How does a small protein grip a surface where greasy side chains, charged side chains and the backbone of a β-strand lie side by side? Each asks for a different partner, and any polar group that gives up water needs something in return. This is the problem posed by our target, a UspA domain-containing protein. All structures and changes in binding here are computed from modelled complexes, and none is measured.

The target: MKRILIPVDGSRHAVHAVRAMLDARAYDPVERVELLTVQVPLQAGKIGRGLSQADIDAYHQEEGEAALRDASALLAEAGVAFGERIEIGAAAETIARVAAEIDADEIYMGTRGLGSVAALFLGSVATKVLHLTELPVTLVK

The starting minibinder, 82 residues long: PSIAEVYDEEGRLAVTIGLLTLPNGDVIAALEFDLHGRTVVKFIKARREDILGEIIAFLKRREFAPDVTEDARRQVEEILAQ

In silico complex, binder last:
């Protein structure tokens, strides 16, 4: 049975990745899913004069929960065991690190519009993830 | 990148396989196929001597027909032989 990491950002592409993983269960039983959202750090000097660390932490928690909401609902409806993780940092590096930490077997990621194998020259988070991990990665449109 | 387009016995495109060699000599295989009406691309990274076996194992696990798997093997072997 497989342990799956699914990075999510609250977009419909993240939902597509979850649905593709659920369909793939016909071929590979899934033990557990970890949903991961990676938040860009909120910097007090750029956005919020007078913001406390507690305010910044609450912002990241709230944004992270919003990013996880739709994907979590799909997994719950499907009866799949899952956990949620909110991280702050660089997306590709964080995805690769968390995949190792949870001993994931593969990664599913959503993508906007890379429509063919010729898109192997992705200049995206997905390309960086492929460089940083040895795990199989499935991109879903 | 070198590309193999693999068709089934009915002449329908079953899977498209792209191979990209990395600077360290490892190979990324990108396998594009339909999963219940949704286009997905599976990426597999392996050493050059292992990548064909990994591709074939994946195709068999996803229950692609033997004629598709055999054609994929032939085309990927041709790409790797250059």
């Amino acid at each position: 049975m497989k342990r799956i990491l699914i990075p999510v950002d609250g977009s419909r592409h993240a939902v597509h990745a979850v649905r593709a993983m659920l369909d793939a269960r016909a071929y590979d039983p899934v033990e557990r899913v970890e949903l991961l959202t990676v938040q860009v750090p909120l910097q007090a000097g750029k956005i919020g004069r007078g913001l406390s660390q507690a305010d910044i932490d609450a912002y990241h928690q709230e944004e992270g929960e919003a990013a996880l909401r739709d994907a979590s609902a799909l997994l719950a409806e499907a009866g799949v065991a899952f956990g949620e993780r909110i991280e702050i940092g660089a997306a590709a590096e964080t995805i690769a690190r968390v995949a190792a930490e949870i001993d994931a077997d593969e990664i599913y990621m959503g993508t906007r519009g890379l429509g063919s194998v010729a898109a192997l020259f992705l200049g995206s988070v997905a390309t960086k993830v492929l460089h940083l991990t040895e795990l199989p990665v499935t991109l879903v449109k | 990148p070198s590309i193999a387009e693999v068709y089934d016995e009915e002449g329908r495109l079953a899977v498209t396989i792209g191979l990209l060699t990395l600077p360290n000599g490892d190979v990324i295989a990108a396998l594009e196929f339909d999963l219940h009406g949704r286009t997905v691309v599976k990426f597999i990274k392996a050493r050059r001597e292992d990548i064909l076996g990994e591709i074939i194992a994946f195709l068999k696990r996803r229950e692609f027909a033997p004629d598709v798997t055999e054609d994929a093997r032939r085309q990927v072997e041709e790409i790797l032989a250059q």

The binder's strand 4 pairs with the target's backbone at V137 and L139. Its strand 3 reaches both the target's V117 region and the helix carrying A20, D23 and A24, while its first helix meets the target's Y27 and D28. Each round makes one substitution in the template, the best binder so far.

Would the L35F variant be preferred over the starting template for engaging the target?

Prediction: Yes, it is expected to bind better. On strand 3, the binder's L35 lies against the target's A20, D23 and A24. Phenylalanine gives up A20 but reaches Y27, and its broad ring probably covers this helical face better, with another aromatic ring as a neighbour. F35 joins the template.

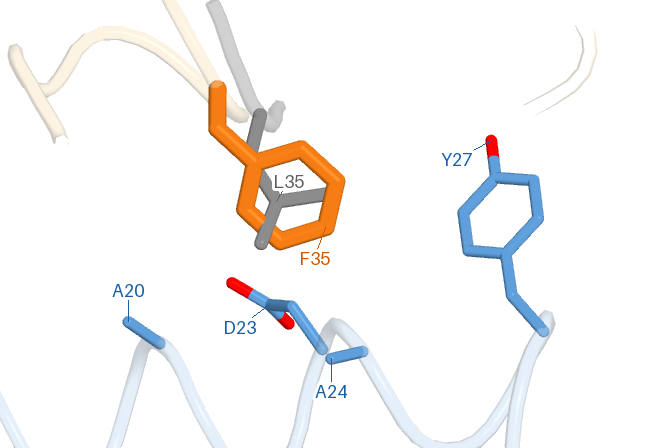
L35F beside the target's A20, D23, A24 and Y27, with the old side chain gray, the new one orange and target residues blue. In every panel, a dashed line is a polar contact in that particular model; the discussion ignores those that don't recur across predictions.

Suppose we swap in V41H. Would that be an upgrade for binding?

Prediction: No, a large downgrade. The binder's V41, on strand 4, touches the target's L114 and shares backbone hydrogen bonding with its L139. The histidine variant cannot be placed reliably, so its contacts are unknown. Plausibly, a bulky polar ring is a poor replacement for a compact, strand-favoring valine in this greasy spot. V41 stays.

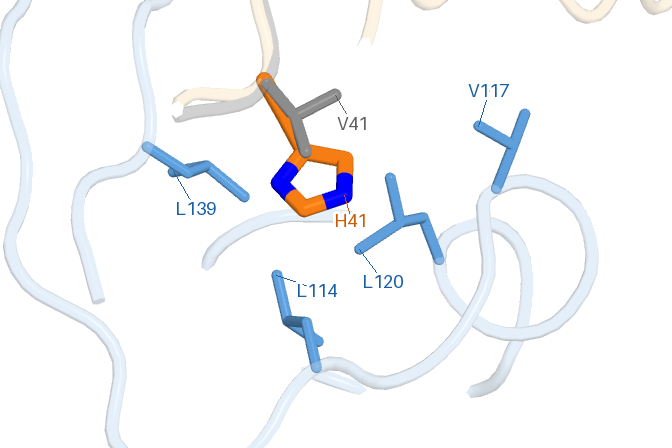
V41H among the target's L114, V117, L120 and L139.

Should we class F43L as affinity-enhancing, affinity-reducing or neutral?

Prediction: Strongly affinity-enhancing. Leucine at this strand 4 position keeps the contacts with the target's L130, V137 and L139, along with the backbone pairing, but no longer reaches L120. Elsewhere, binder I28 gains target L130, and binder T16 loses target V117. The smaller side chain may let the surfaces settle together more comfortably. L43 is carried forward.

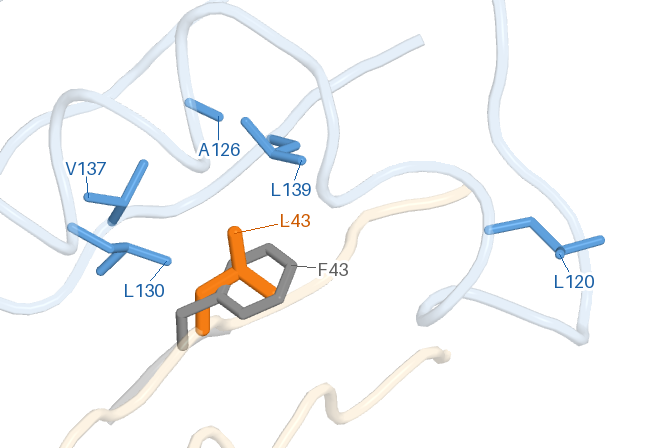
F43L with the target's L120, A126, L130, V137 and L139.

Is L43K an improvement over the template?

Prediction: No, it is a long step backward. Where leucine nestles among the target's L130, V137 and L139, lysine yields no trustworthy arrangement of the complex. The likely cost is stripping water from a charged group to put it among hydrocarbon side chains. The template keeps L43.

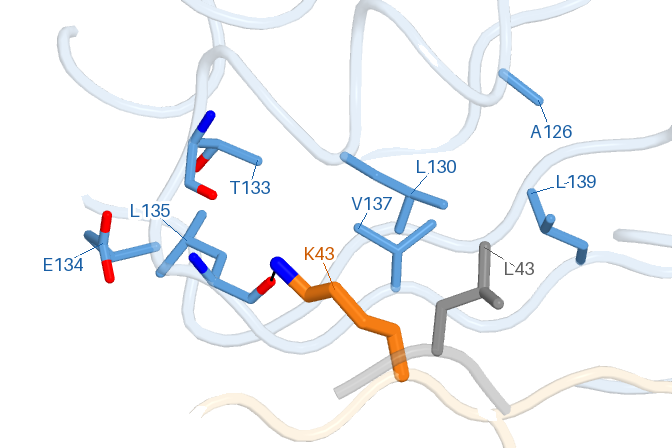
L43K with nearby target residues, including L130, E134, V137 and L139.

Relative to the template, is R62V a tighter or a looser binder?

Prediction: Much looser. From helix 1, the binder's R62 rests on the target's Y27 and forms a salt bridge with its D28. Valine still touches Y27 but cannot pair with the acid. Among the accompanying shifts, binder F35 loses target A24, and binder K42 approaches the like-charged target K2. Arginine's reach and charge may both help seat this end of the interface, and it stays.

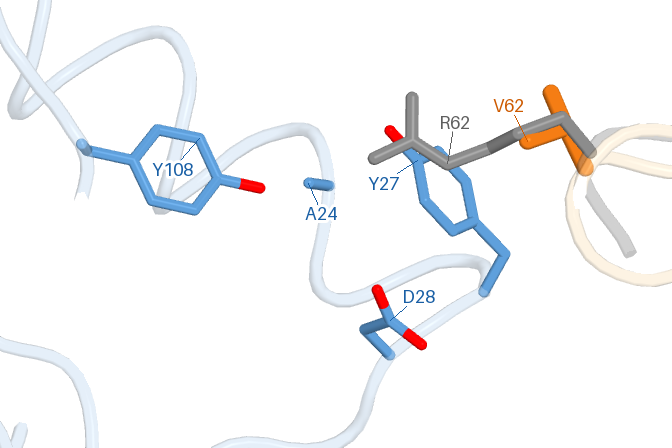
R62V near the target's A24, Y27, D28 and Y108.

Would F35Q be preferred over the template?

Prediction: No, the template should bind far better. Glutamine hydrogen-bonds to the backbone of the target's A20 but forfeits the ring's packing against D23, A24 and Y27. The salt bridge from binder R62 to target D28 also goes. New hydrogen bonding, including some from binder H36 to target D23, apparently cannot repay these losses. F35 remains.

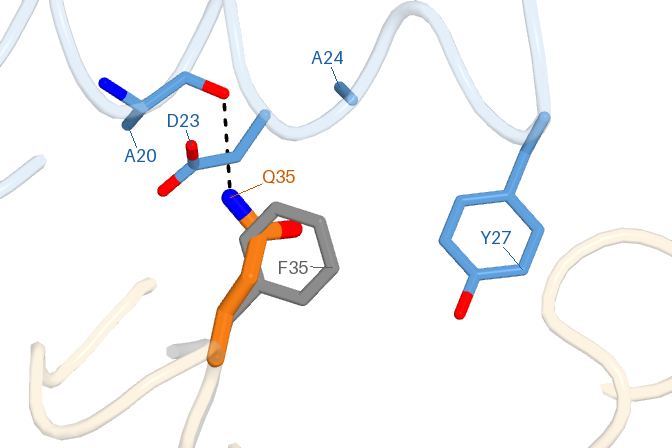
F35Q alongside the target's A20, D23, A24 and Y27.

Suppose we introduce E32R. Is that an upgrade?

Prediction: Yes, an upgrade. In the current template, E32 on strand 3 only grazes the target's S116. Arginine hydrogen-bonds to the target's loop backbone at L114 and G115 and leans on V117. Binder T16 also regains target V117, though the salt bridge from binder R62 is lost. The gain could come from the new contacts or from removing a poorly partnered carboxylate, and this round cannot separate the two. R32 enters the template.

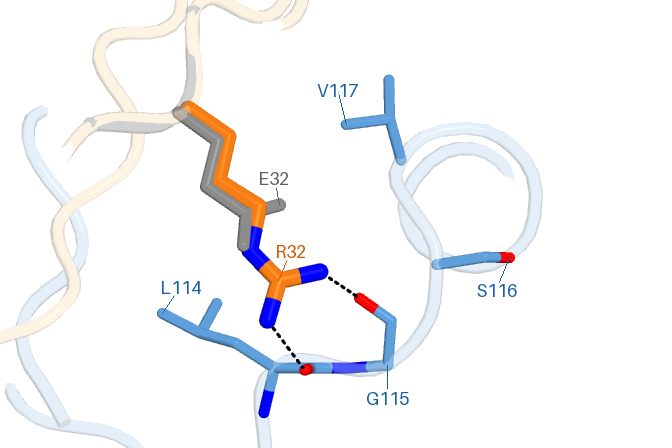
E32R next to the target's L114, G115, S116 and V117.

Does E77R enhance affinity, reduce it or leave it alone?

Prediction: It is about neutral. Position 77 sits on the binder's helix 2, where neither residue makes lasting contact with the target. That distance presumably explains why even a charge reversal matters so little. The template is unchanged.

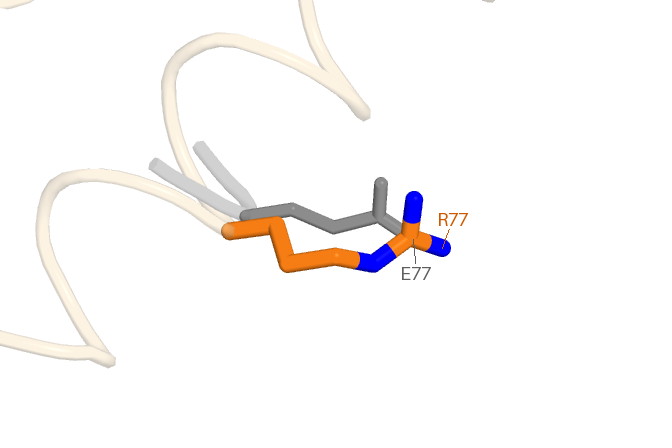
E77R, with no target residue close enough to be drawn.

Is R32L an improvement for binding the target?

Prediction: No, it is on par. Leucine keeps the contact with the target's V117 but cannot make arginine's hydrogen bonds to L114 and G115. Those bonds therefore look dispensable, and the earlier gain may owe more to replacing glutamate with something that covers V117. We keep R32.

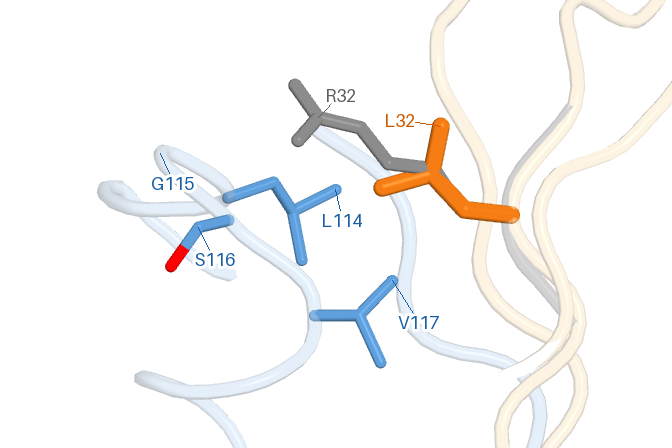
R32L with the target's L114, G115, S116 and V117.

Does I3Y make a tighter or a looser binder than the template?

Prediction: Looser. On strand 1, the binder's I3 touches the target's V117, whereas tyrosine finds no stable partner. Binder D26 also ends up near target E134, acid beside acid. The longer, flatter side chain seems unable to reproduce the fit of branched isoleucine, so I3 stays.

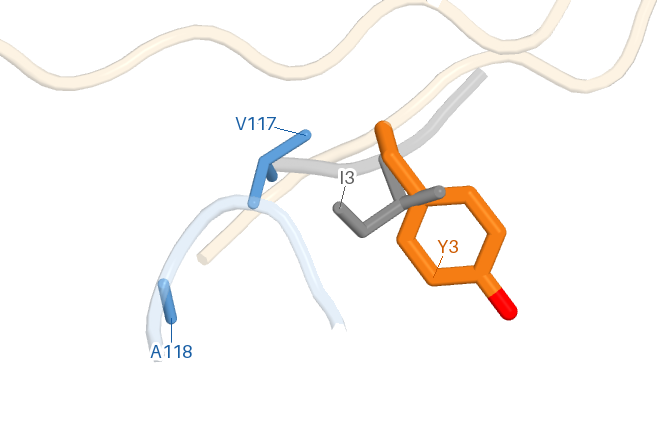
I3Y near the target's V117 and A118.

Would F35L, which restores the starting residue, be preferred over the present template?

Prediction: No, the template is expected to bind far better. Leucine touches the target's A20 and D23 but misses A24 and Y27, and binder R62 loses its hydrogen bond to target Y108. This agrees with the first round, and the wider gap suggests that a residue's worth depends on the rest of the interface. F35 is retained.

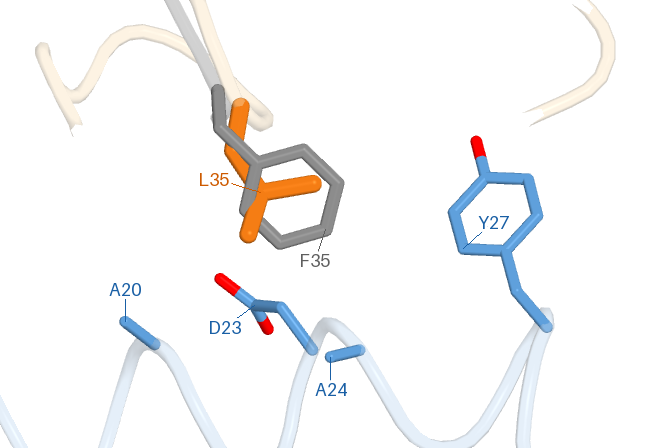
F35L against the target's A20, D23, A24 and Y27.

Suppose we put in H36A. Would binding be upgraded?

Prediction: No, this is a downgrade. Both histidine and alanine at this binder loop position touch the target's D23, so the contacts alone do not explain the result. Perhaps a methyl group offers the acid too little surface or polarity. H36 stays.

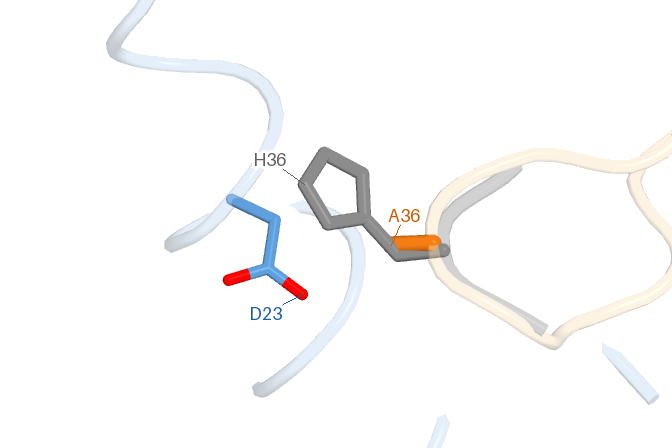
H36A beside the target's D23.

How would you classify A46R: affinity-enhancing, affinity-reducing or neutral?

Prediction: Affinity-enhancing. The binder's A46, on strand 4, has no consistent contact, while arginine reaches the backbone of the target's E134 and hydrogen-bonds to it. Next door, binder K45 gains a hydrogen bond to the backbone of target H131. These links may secure the end of the strand, with positive charge suiting the acidic neighbour. R46 is carried forward.

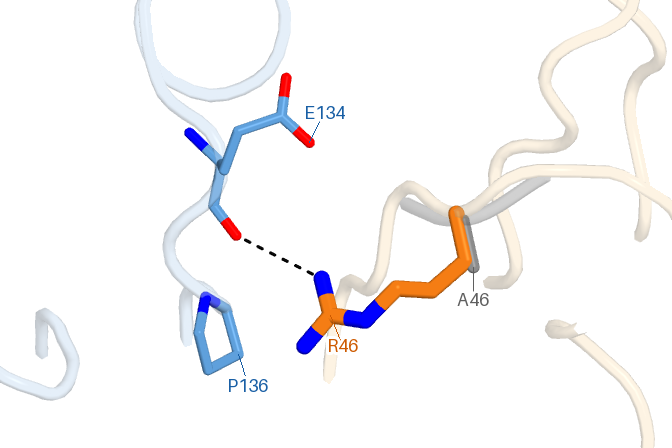
A46R with the target's E134 and P136.

Is H36K an improvement over this template?

Prediction: No, it is roughly level. Lysine lies against the target's D23 as histidine does, with no salt bridge appearing. Taken with alanine, this suggests that the loop benefits from a larger polar side chain, without needing a ring. The template keeps H36.

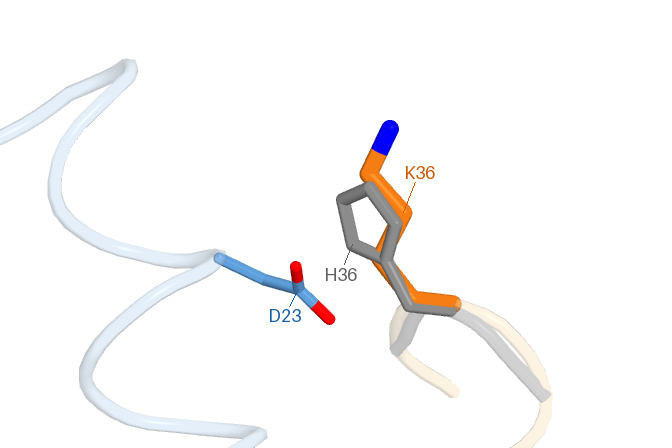
H36K next to the target's D23.

Relative to the template, is L43A tighter or looser?

Prediction: Neither; its computed affinity is about the same. Alanine keeps the backbone pairing and the contact with the target's L130, but loses side-chain packing on V137 and L139. Elsewhere, several binder residues leave target F121, while contacts form with target A118, L120 and P136, which may compensate. Since alanine matches leucine, phenylalanine's drawback is probably its bulk. L43 stays.

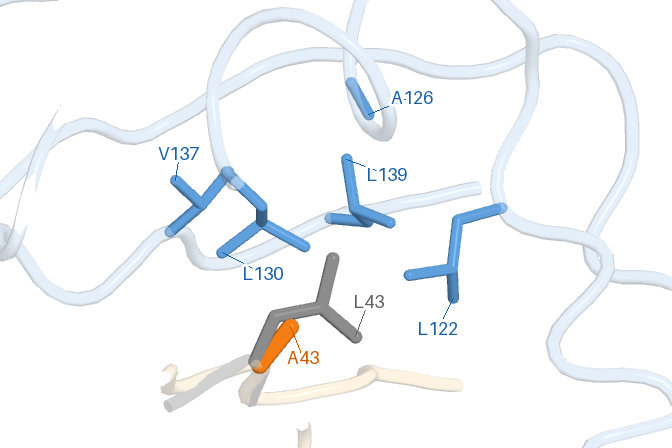
L43A among the target's L122, A126, L130, V137 and L139.

Would R32M be preferred over the template for engaging the target?

Prediction: No, neither is expected to bind appreciably better. Methionine trades arginine's hydrogen bonds for packing along the target's L114, S116 and V117. Arginine, leucine and methionine all touch V117 and fare alike, which argues that positive charge is unnecessary here. R32 remains.

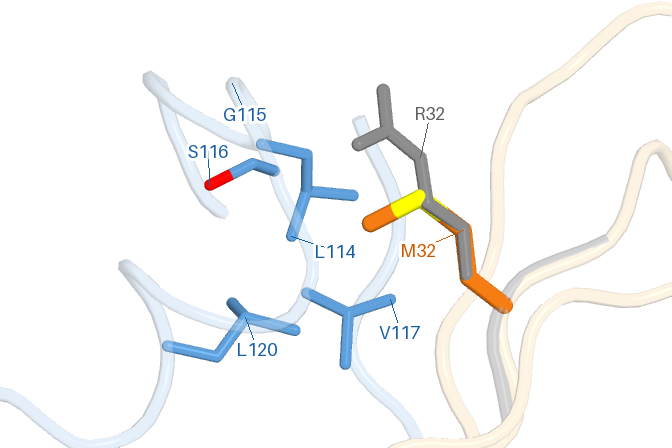
R32M with the target's L114, G115, S116, V117 and L120.

The best design overall carries E32R, L35F, F43L and A46R. Its interface is modelled with confidence, and it is predicted to bind far better than the start.

Its sequence: PSIAEVYDEEGRLAVTIGLLTLPNGDVIAALRFDFHGRTVVKLIKRRREDILGEIIAFLKRREFAPDVTEDARRQVEEILAQ

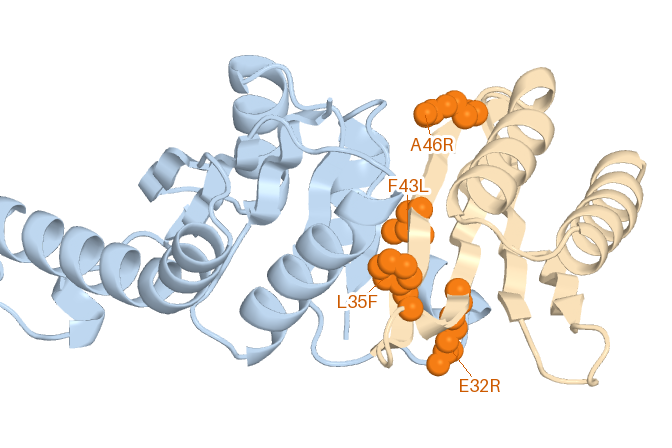
The whole final complex, with the target pale blue, the binder pale orange and the side chains that differ from the start as orange spheres.

So what does this target want from a binder? The predictions favor a strand that pairs with the target's backbone at V137, L139 and K141 and presents modest nonpolar side chains: valine at binder position 41, and leucine or alanine at 43. They disfavor histidine at 41, and both phenylalanine and lysine at 43. Around the target's V117, they favor isoleucine over tyrosine at binder position 3, and arginine, leucine or methionine over glutamate at 32.

Against the target helix bearing D23 and Y27, the predictions favor larger side chains: an aromatic ring at binder position 35 over leucine or glutamine, histidine or lysine at 36 over alanine, and arginine at 62 over valine. Near the target's E134, they favor a long hydrogen-bond donor, arginine, at binder position 46. Across the site, the preferred designs keep charge out of the greasy center and put long, charged side chains where they can reach polar partners.